One lysine on the target meets the binder with both its backbone and its side chain, offering hydrogen bonds, a greasy stem and a charged tip. It belongs to bacterial large ribosomal subunit protein uL24, and our binder is a helical miniprotein of 74 residues.

Here is the target: MLGFSLNVKKNDQVAVITGKDKGKQGKVLRILRAKGKVIIEGVNQKKKHSRPTGKNPQGGIIEIDAPIHISNVMVICPNCSKLTRIGKKFLGNGKKVRICKKCQEVIEK

And here is the starting design: DRAERLGRRGGIPYKHIPALRELVDLGFDEAQLAVFIRVARRNPHSSPMEVIELFDEALIRHHEREMLRRRRQQ

Predicted starting complex, target first:
Amino acid sequence: MLGFSLNVKKNDQVAVITGKDKGKQGKVLRILRAKGKVIIEGVNQKKKHSRPTGKNPQGGIIEIDAPIHISNVMVICPNCSKLTRIGKKFLGNGKKVRICKKCQEVIEK
Amino acid sequence: DRAERLGRRGGIPYKHIPALRELVDLGFDEAQLAVFIRVARRNPHSSPMEVIELFDEALIRHHEREMLRRRRQQ
Repeated sequence: MLGFSLNVKKNDQVAVITGKDKGKQGKVLRILRAKGKVIIEGVNQKKKHSRPTGKNPQGGIIEIDAPIHISNVMVICPNCSKLTRIGKKFLGNGKKVRICKKCQEVIEK
Repeated sequence: DRAERLGRRGGIPYKHIPALRELVDLGFDEAQLAVFIRVARRNPHSSPMEVIELFDEALIRHHEREMLRRRRQQ
């Protein structure tokens, strides 16, 4: 189907591990499943020229959070606060949960 | 499951249910899932990949509109 595994969820805290935004952190606002990209608050911002319109008479230049490939980010574990890879575990009741591979704690969000 | 319920109520082709299920697992909210359902319904002859591509484009546009709205509030 799609050629990559997405372990990042909306509202995860993530850090950029490579590229021009390396070291920046932010919350995942959007996941672009087909592109394999995410939009992270405050990361990969680009300027866009907004024309004045009836709906937006202010116009001008705005900054938007542009998509960034998921390979450039890692999840920050809410339990140990470290950058981590994500594992998955099936509970005895059949529910699937994410596991932080560094602290082995369940990531519930 | 929720993805099947949402897909049935939205009247989308069964071939799109697996993608909808994955979006649910990724934490998409109700409004975003509704966007996917609308795109799938409007494109009944499109492949699952094509519908997801259109959905991604819709999400980008929605984010841009939200950024503009936040700018006006400042």

Every structure we discuss is computed, and every effect comes from a model's assessment of the predicted interface, with nothing measured.

That lysine is K10, and the binder's second and third helices gather around it. The long fourth helix runs past target residues R30 to K35 and on to the strand carrying I62 and I64. The starting design is our first running best.

We begin with two substitutions in the fourth helix, I60->T and R72->K. Binder I60 rests against target L32, K35 and P67, while R72 hydrogen bonds to the backbone of target K55. Predicted binding is much weaker. The variant cannot be placed reliably, so we have no new contacts to read. A small polar threonine may cover that nonpolar patch poorly, but we cannot separate the two changes.

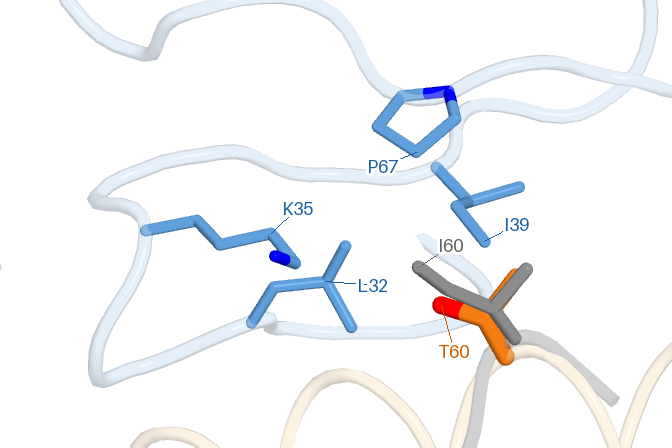
I60->T laid onto the earlier pose, with the old side chain gray, the new one orange, and target L32, K35, I39 and P67 blue. In every panel, a dashed line is a polar contact in that particular model; the text follows the consensus of the predictions, so the two can differ.

Next is H63->N. This fourth-helix histidine lies against target R30, I39 and D65, and hydrogen bonds to D65. The substitution is predicted to be strongly deleterious. No dependable arrangement of the complex emerges, though a reasonable guess is that asparagine lacks the reach and flat surface of the ring.

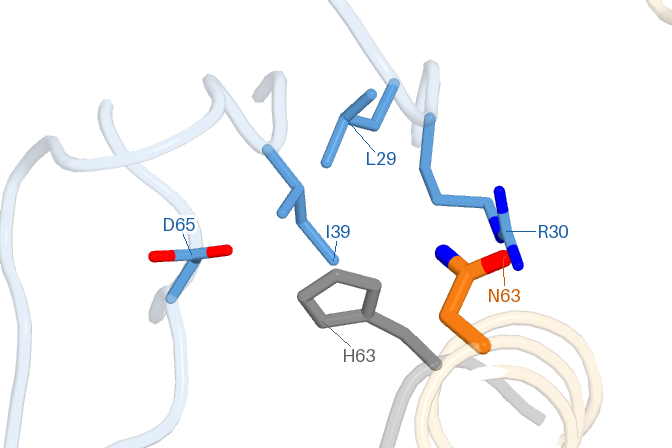
H63->N overlaid on the earlier pose, near target L29, R30, I39 and D65.

The third round pairs D56->E with L68->F on the same helix. Binder D56 nestles against target L32 and hydrogen bonds to the backbone of R33, A34 and K35; binder L68 touches target I62. The pair comes out behind in the prediction, and its placement is uncertain. Backbone hydrogen bonds demand precise geometry, which glutamate's extra carbon could spoil, although the bulkier phenylalanine may also contribute.

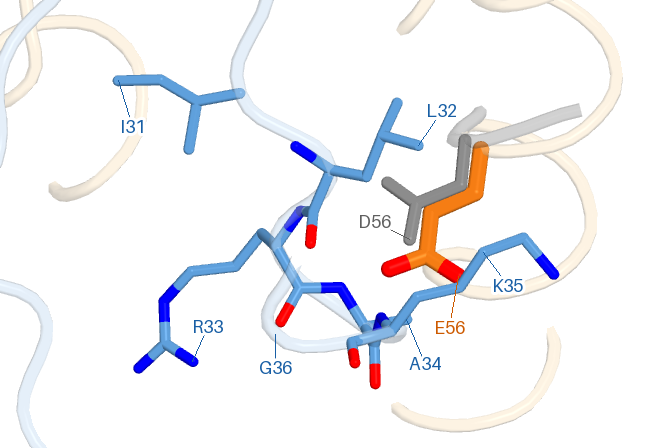
D56->E laid onto the earlier pose, beside target residues I31 through G36.

Now take D29->W, in the loop before the binder's third helix, where the aspartate forms a salt bridge with target K10. This is expected to hurt a great deal. We get no trustworthy structure, but tryptophan cannot supply the negative charge, and its bulk may be hard to accommodate.

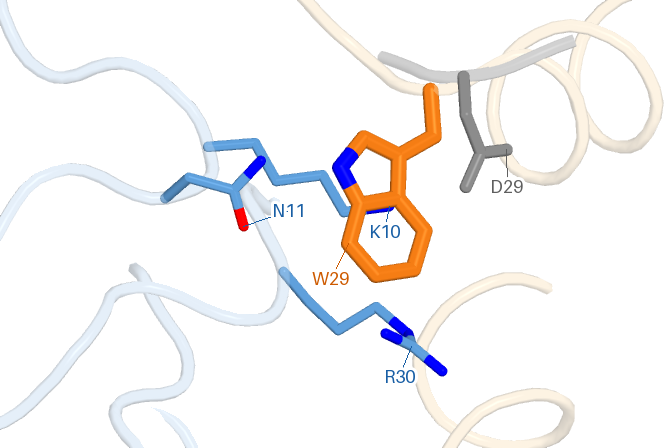
D29->W overlaid on the earlier pose, with target K10, N11 and R30.

D29->Y and H63->K come together, changing the partner of target K10 and the ring that lies on target R30 and I39. They are predicted to destabilize the complex severely. Again the binder's position is unresolved. Losing the acid could be costly, as could bringing a lysine near an arginine, and this round cannot apportion the blame.

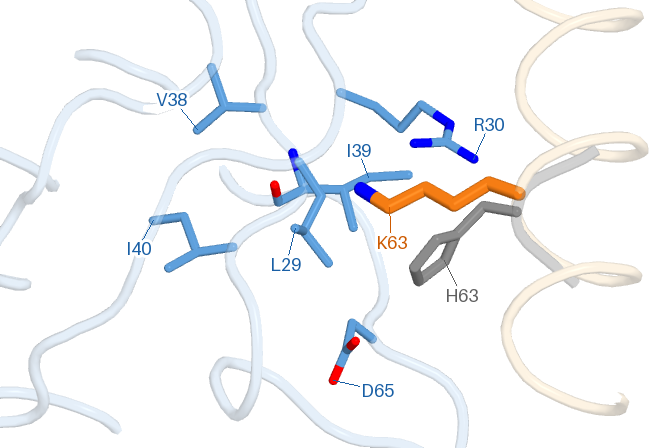
H63->K laid onto the earlier pose, among target residues including R30, I39 and D65.

We move to the third helix for Q32->Y. The glutamine leans on target K10 and hydrogen bonds to it. With tyrosine, predicted binding is weaker. The geometry is too uncertain to assign contacts; perhaps a rigid aromatic ring fits poorly among the charged side chains here. The starting design remains the running best.

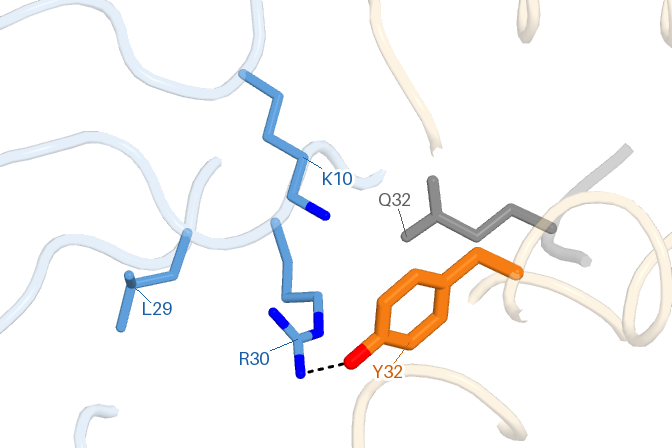
Q32->Y, with target K10, L29 and R30.

At the same position, Q32->E replaces the amide that touches target K10 with a carboxylate. The substitution is predicted to be beneficial. E32 lies against target K10 and R30 and forms salt bridges with both. Binder H63 shifts from target D65 to L29, and binder H62 loses its hydrogen bond to R30. Since the side chain's shape hardly changes, complementary charge is the likely advantage. We carry E32 forward.

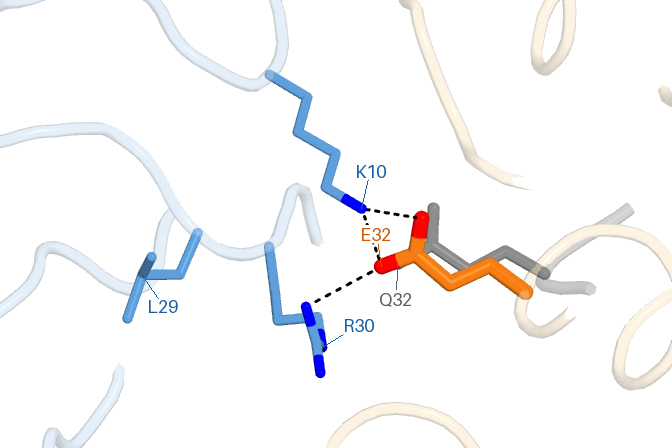
Q32->E, beside target K10, L29 and R30.

Near the far end of the fourth helix comes R71->Y, where the arginine rests on target I62. This variant comes out ahead in the prediction. Y71 keeps that contact, reaches target S50 and hydrogen bonds to the backbone of G59; elsewhere, binder M49 picks up contact with target L2. A ring for packing with a hydroxyl at its tip seems to suit this surface. Y71 joins the running best.

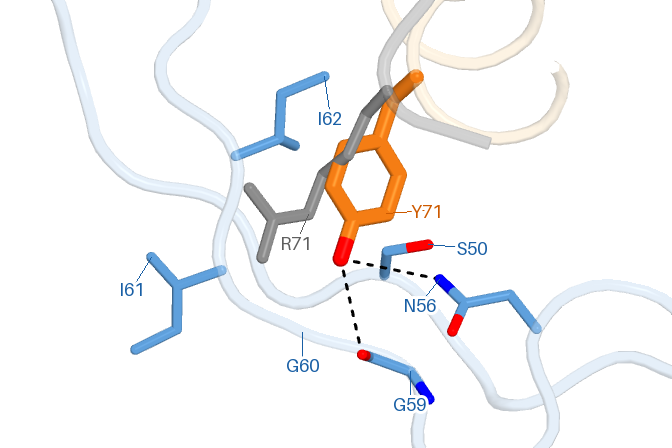
R71->Y, with target residues including S50, G59 and I62.

In the second helix we have L26->K. The leucine touches target L6, and its backbone hydrogen bonds to that of target K10. The change is predicted to be neutral. K26 loses those contacts and sits near the like charge of target K88, while other contacts shift, including a restored hydrogen bond from binder H63 to target D65. Gains may offset losses, but the contacts give no clear explanation. We keep L26.

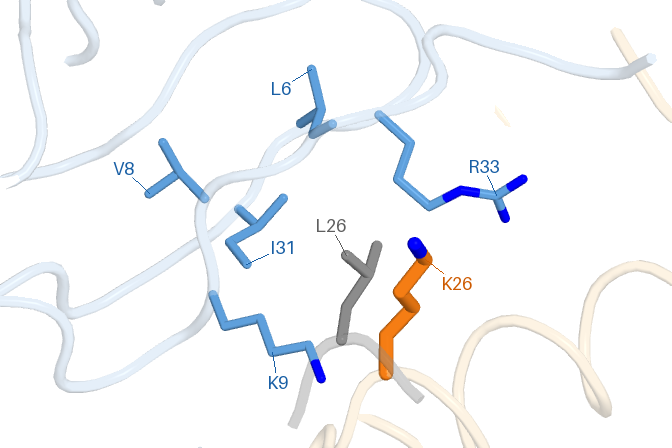
L26->K, among target L6, V8, K9, I31 and R33.

E30->D shortens a third-helix residue that has no consistent contact with the target. Predicted binding is essentially unchanged. The aspartate finds no partner either, and binder A19 loses touch with target M1. Keeping the same charge away from the interface probably disturbs little. The running best stays as it is.

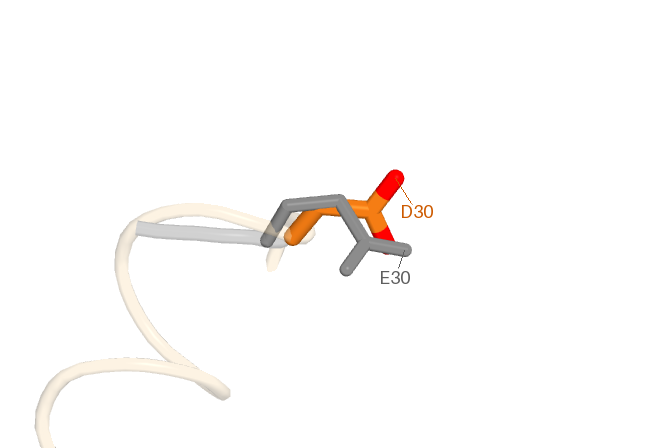
E30->D, with no target residue near enough to draw.

The following round combines I52->M and F55->A in the fourth helix. Binder I52 sits against target M1, R33 and A34, while F55 makes no lasting target contact. Together they are predicted to stabilize the complex. M52 touches the same residues, A55 stays clear, and binder L26 now meets target I31. Flexible methionine might fit better, or removing the ring might let the helices settle, so neither gets sole credit. Both are carried forward.

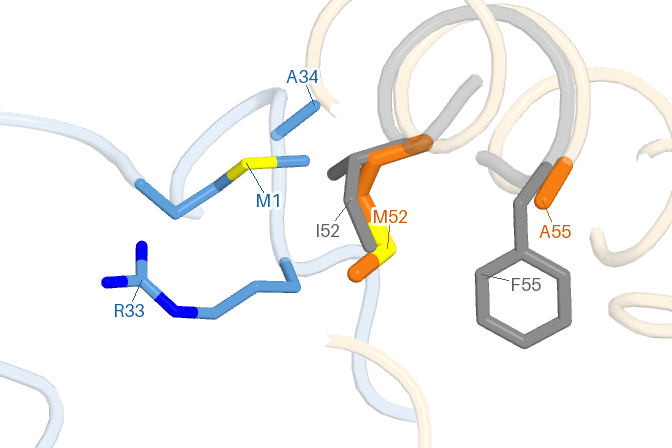
I52->M and F55->A, with target M1, R33 and A34.

Consider D29->E with E32->P. Both original acids pair with target K10, and E32 also pairs with R30. The variant falls far behind in the prediction. E29 keeps its salt bridge, but P32 only grazes R30, and binder H63 loses hold of target L29 and R30. Proline removes a charge and can distort a helix, which makes it the likelier culprit, though it is not tested alone.

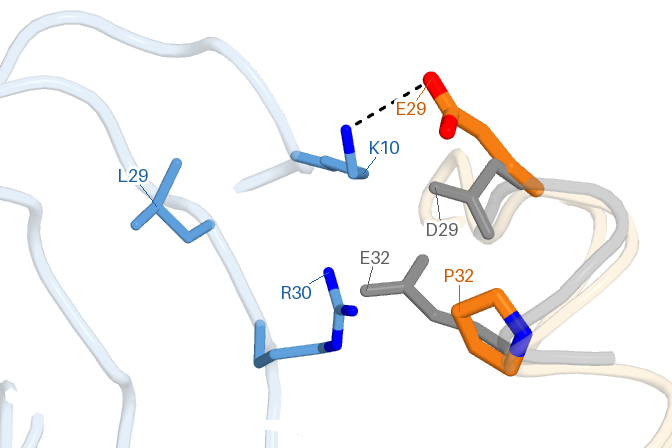
E32->P and D29->E, near target K10, L29 and R30.

M49->R changes a residue early in the fourth helix that lies on target L2. It is expected neither to help nor to hurt. R49 preserves the packing and adds a hydrogen bond to the L2 backbone. Its long stem presumably stands in for methionine, and an exposed hydrogen bond may be worth little in competition with water. M49 stays.

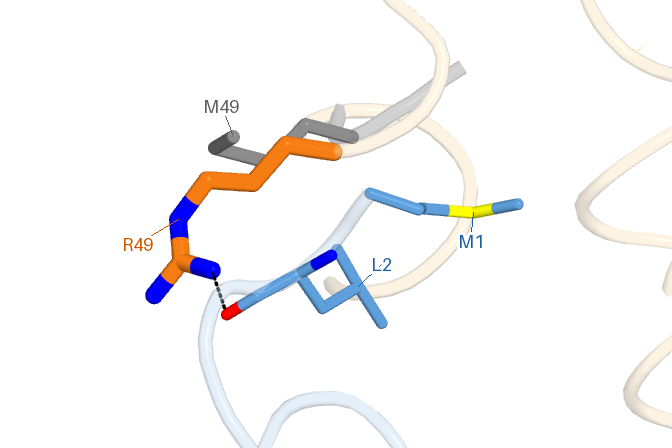
M49->R, beside target M1 and L2.

Then come L23->G in the second helix and S46->A in a binder loop. The leucine just brushes target R33, and the serine has no regular partner on the target. The predicted effect is neutral. Neither new residue engages more than before, though binder A19, L26 and F28 gain contacts with target R33 and M52 loses target A34. This looks like rearrangement without net benefit, and neither substitution is kept.

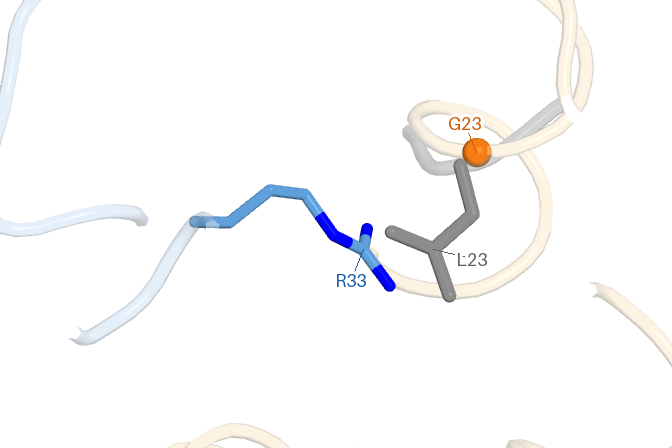
L23->G, with target R33.

M49->R returns, now with L68->R farther along the helix. The original residues touch target L2 and I62, respectively. This pair comes out level with the running best in the prediction. R49 still meets L2, while R68 lies across target I62 and I64 and hydrogen bonds to the backbone of H49. Binder R70, however, ends up near target R30, and that repulsion might cancel any gain. We keep neither.

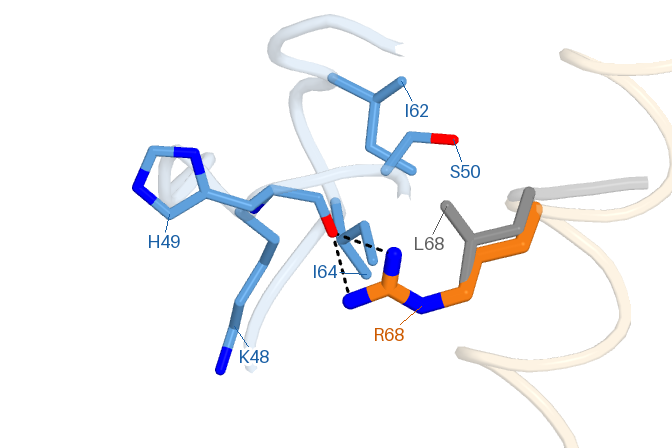
L68->R, among target K48, H49, S50, I62 and I64.

E22->Q and M67->W sit in the second and fourth helices. Binder E22 forms a salt bridge with target R33, and M67 rests on target I64. The combination is predicted to be deleterious. Q22 scarcely reaches R33. W67 spreads over target E63, I64 and D65 and bonds to the E63 backbone, but binder Y71 loses its bond to target G59, and I60 leaves target P67. The missing charge, displacement by the large ring, or both could be responsible.

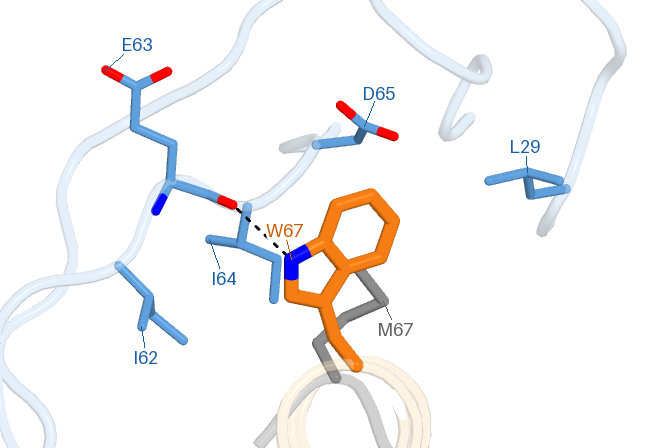
M67->W, with target L29 and I62 through D65.

P48->A alters the beginning of the fourth helix, where proline touches target M1. Predicted binding stays about the same. Alanine makes no steady contact, suggesting that this touch on the target's chain end contributes little. The running best retains P48.

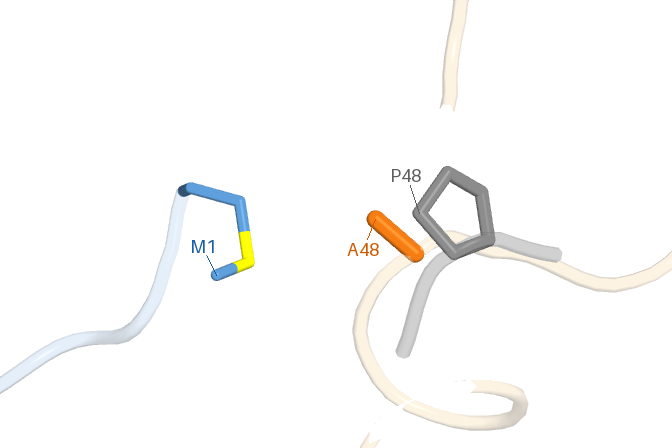
P48->A, beside target M1.

Now we pair E32->I with E66->M. Binder E32 bridges target K10 and R30, while E66, in the fourth helix, only skims R30. These substitutions are expected to hurt badly. I32 lies against R30 without the salt bridges, and M66 remains marginal. Binder F28 gains contact with K10 and R30, while contacts with target L6, L29 and A34 disappear. Losing the acid at position 32 is the likeliest cause, although the two changes are not separated.

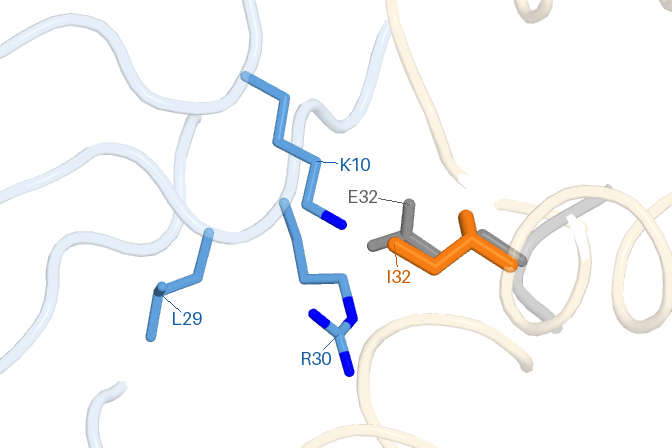
E32->I, with target K10, L29 and R30.

The best design overall therefore carries Q32->E, I52->M, F55->A and R71->Y, and its predicted binding is much stronger than the start's, with a confidently modelled interface.

Here is its sequence: DRAERLGRRGGIPYKHIPALRELVDLGFDEAELAVFIRVARRNPHSSPMEVMELADEALIRHHEREMLRRYRQQ

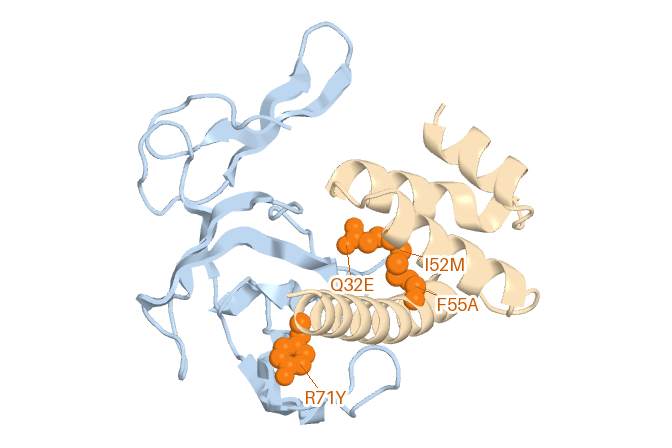
The whole final complex, with the target pale blue, the binder pale orange, and side chains that differ from the start as orange spheres.

So what does this target want? The predictions favor acids placed against its basic residues: glutamate at binder position 32 between target K10 and R30, and aspartate at 29 beside K10. They also favor keeping binder E22 against target R33 and the short D56 against the backbone of R33 to K35, though that evidence comes from paired substitutions.

Along the binder's fourth helix, they favor histidine at 63 against target R30 and I39, and tyrosine at 71 to cover target I62 and reach the G59 backbone. Methionine at 52 is favored in company with alanine at 55, and nonpolar residues at 59, 60, 67 and 68 cover target L32, P67, I64 and I62. Binder positions 30, 48 and 49 tolerate the changes tried, and extra hydrogen bonds do not automatically strengthen predicted binding. What the predictions warn against is replacing the acids at 29 and 32 with aromatic or nonpolar residues, giving up the ring at 63 and, more tentatively, making position 60 small and polar.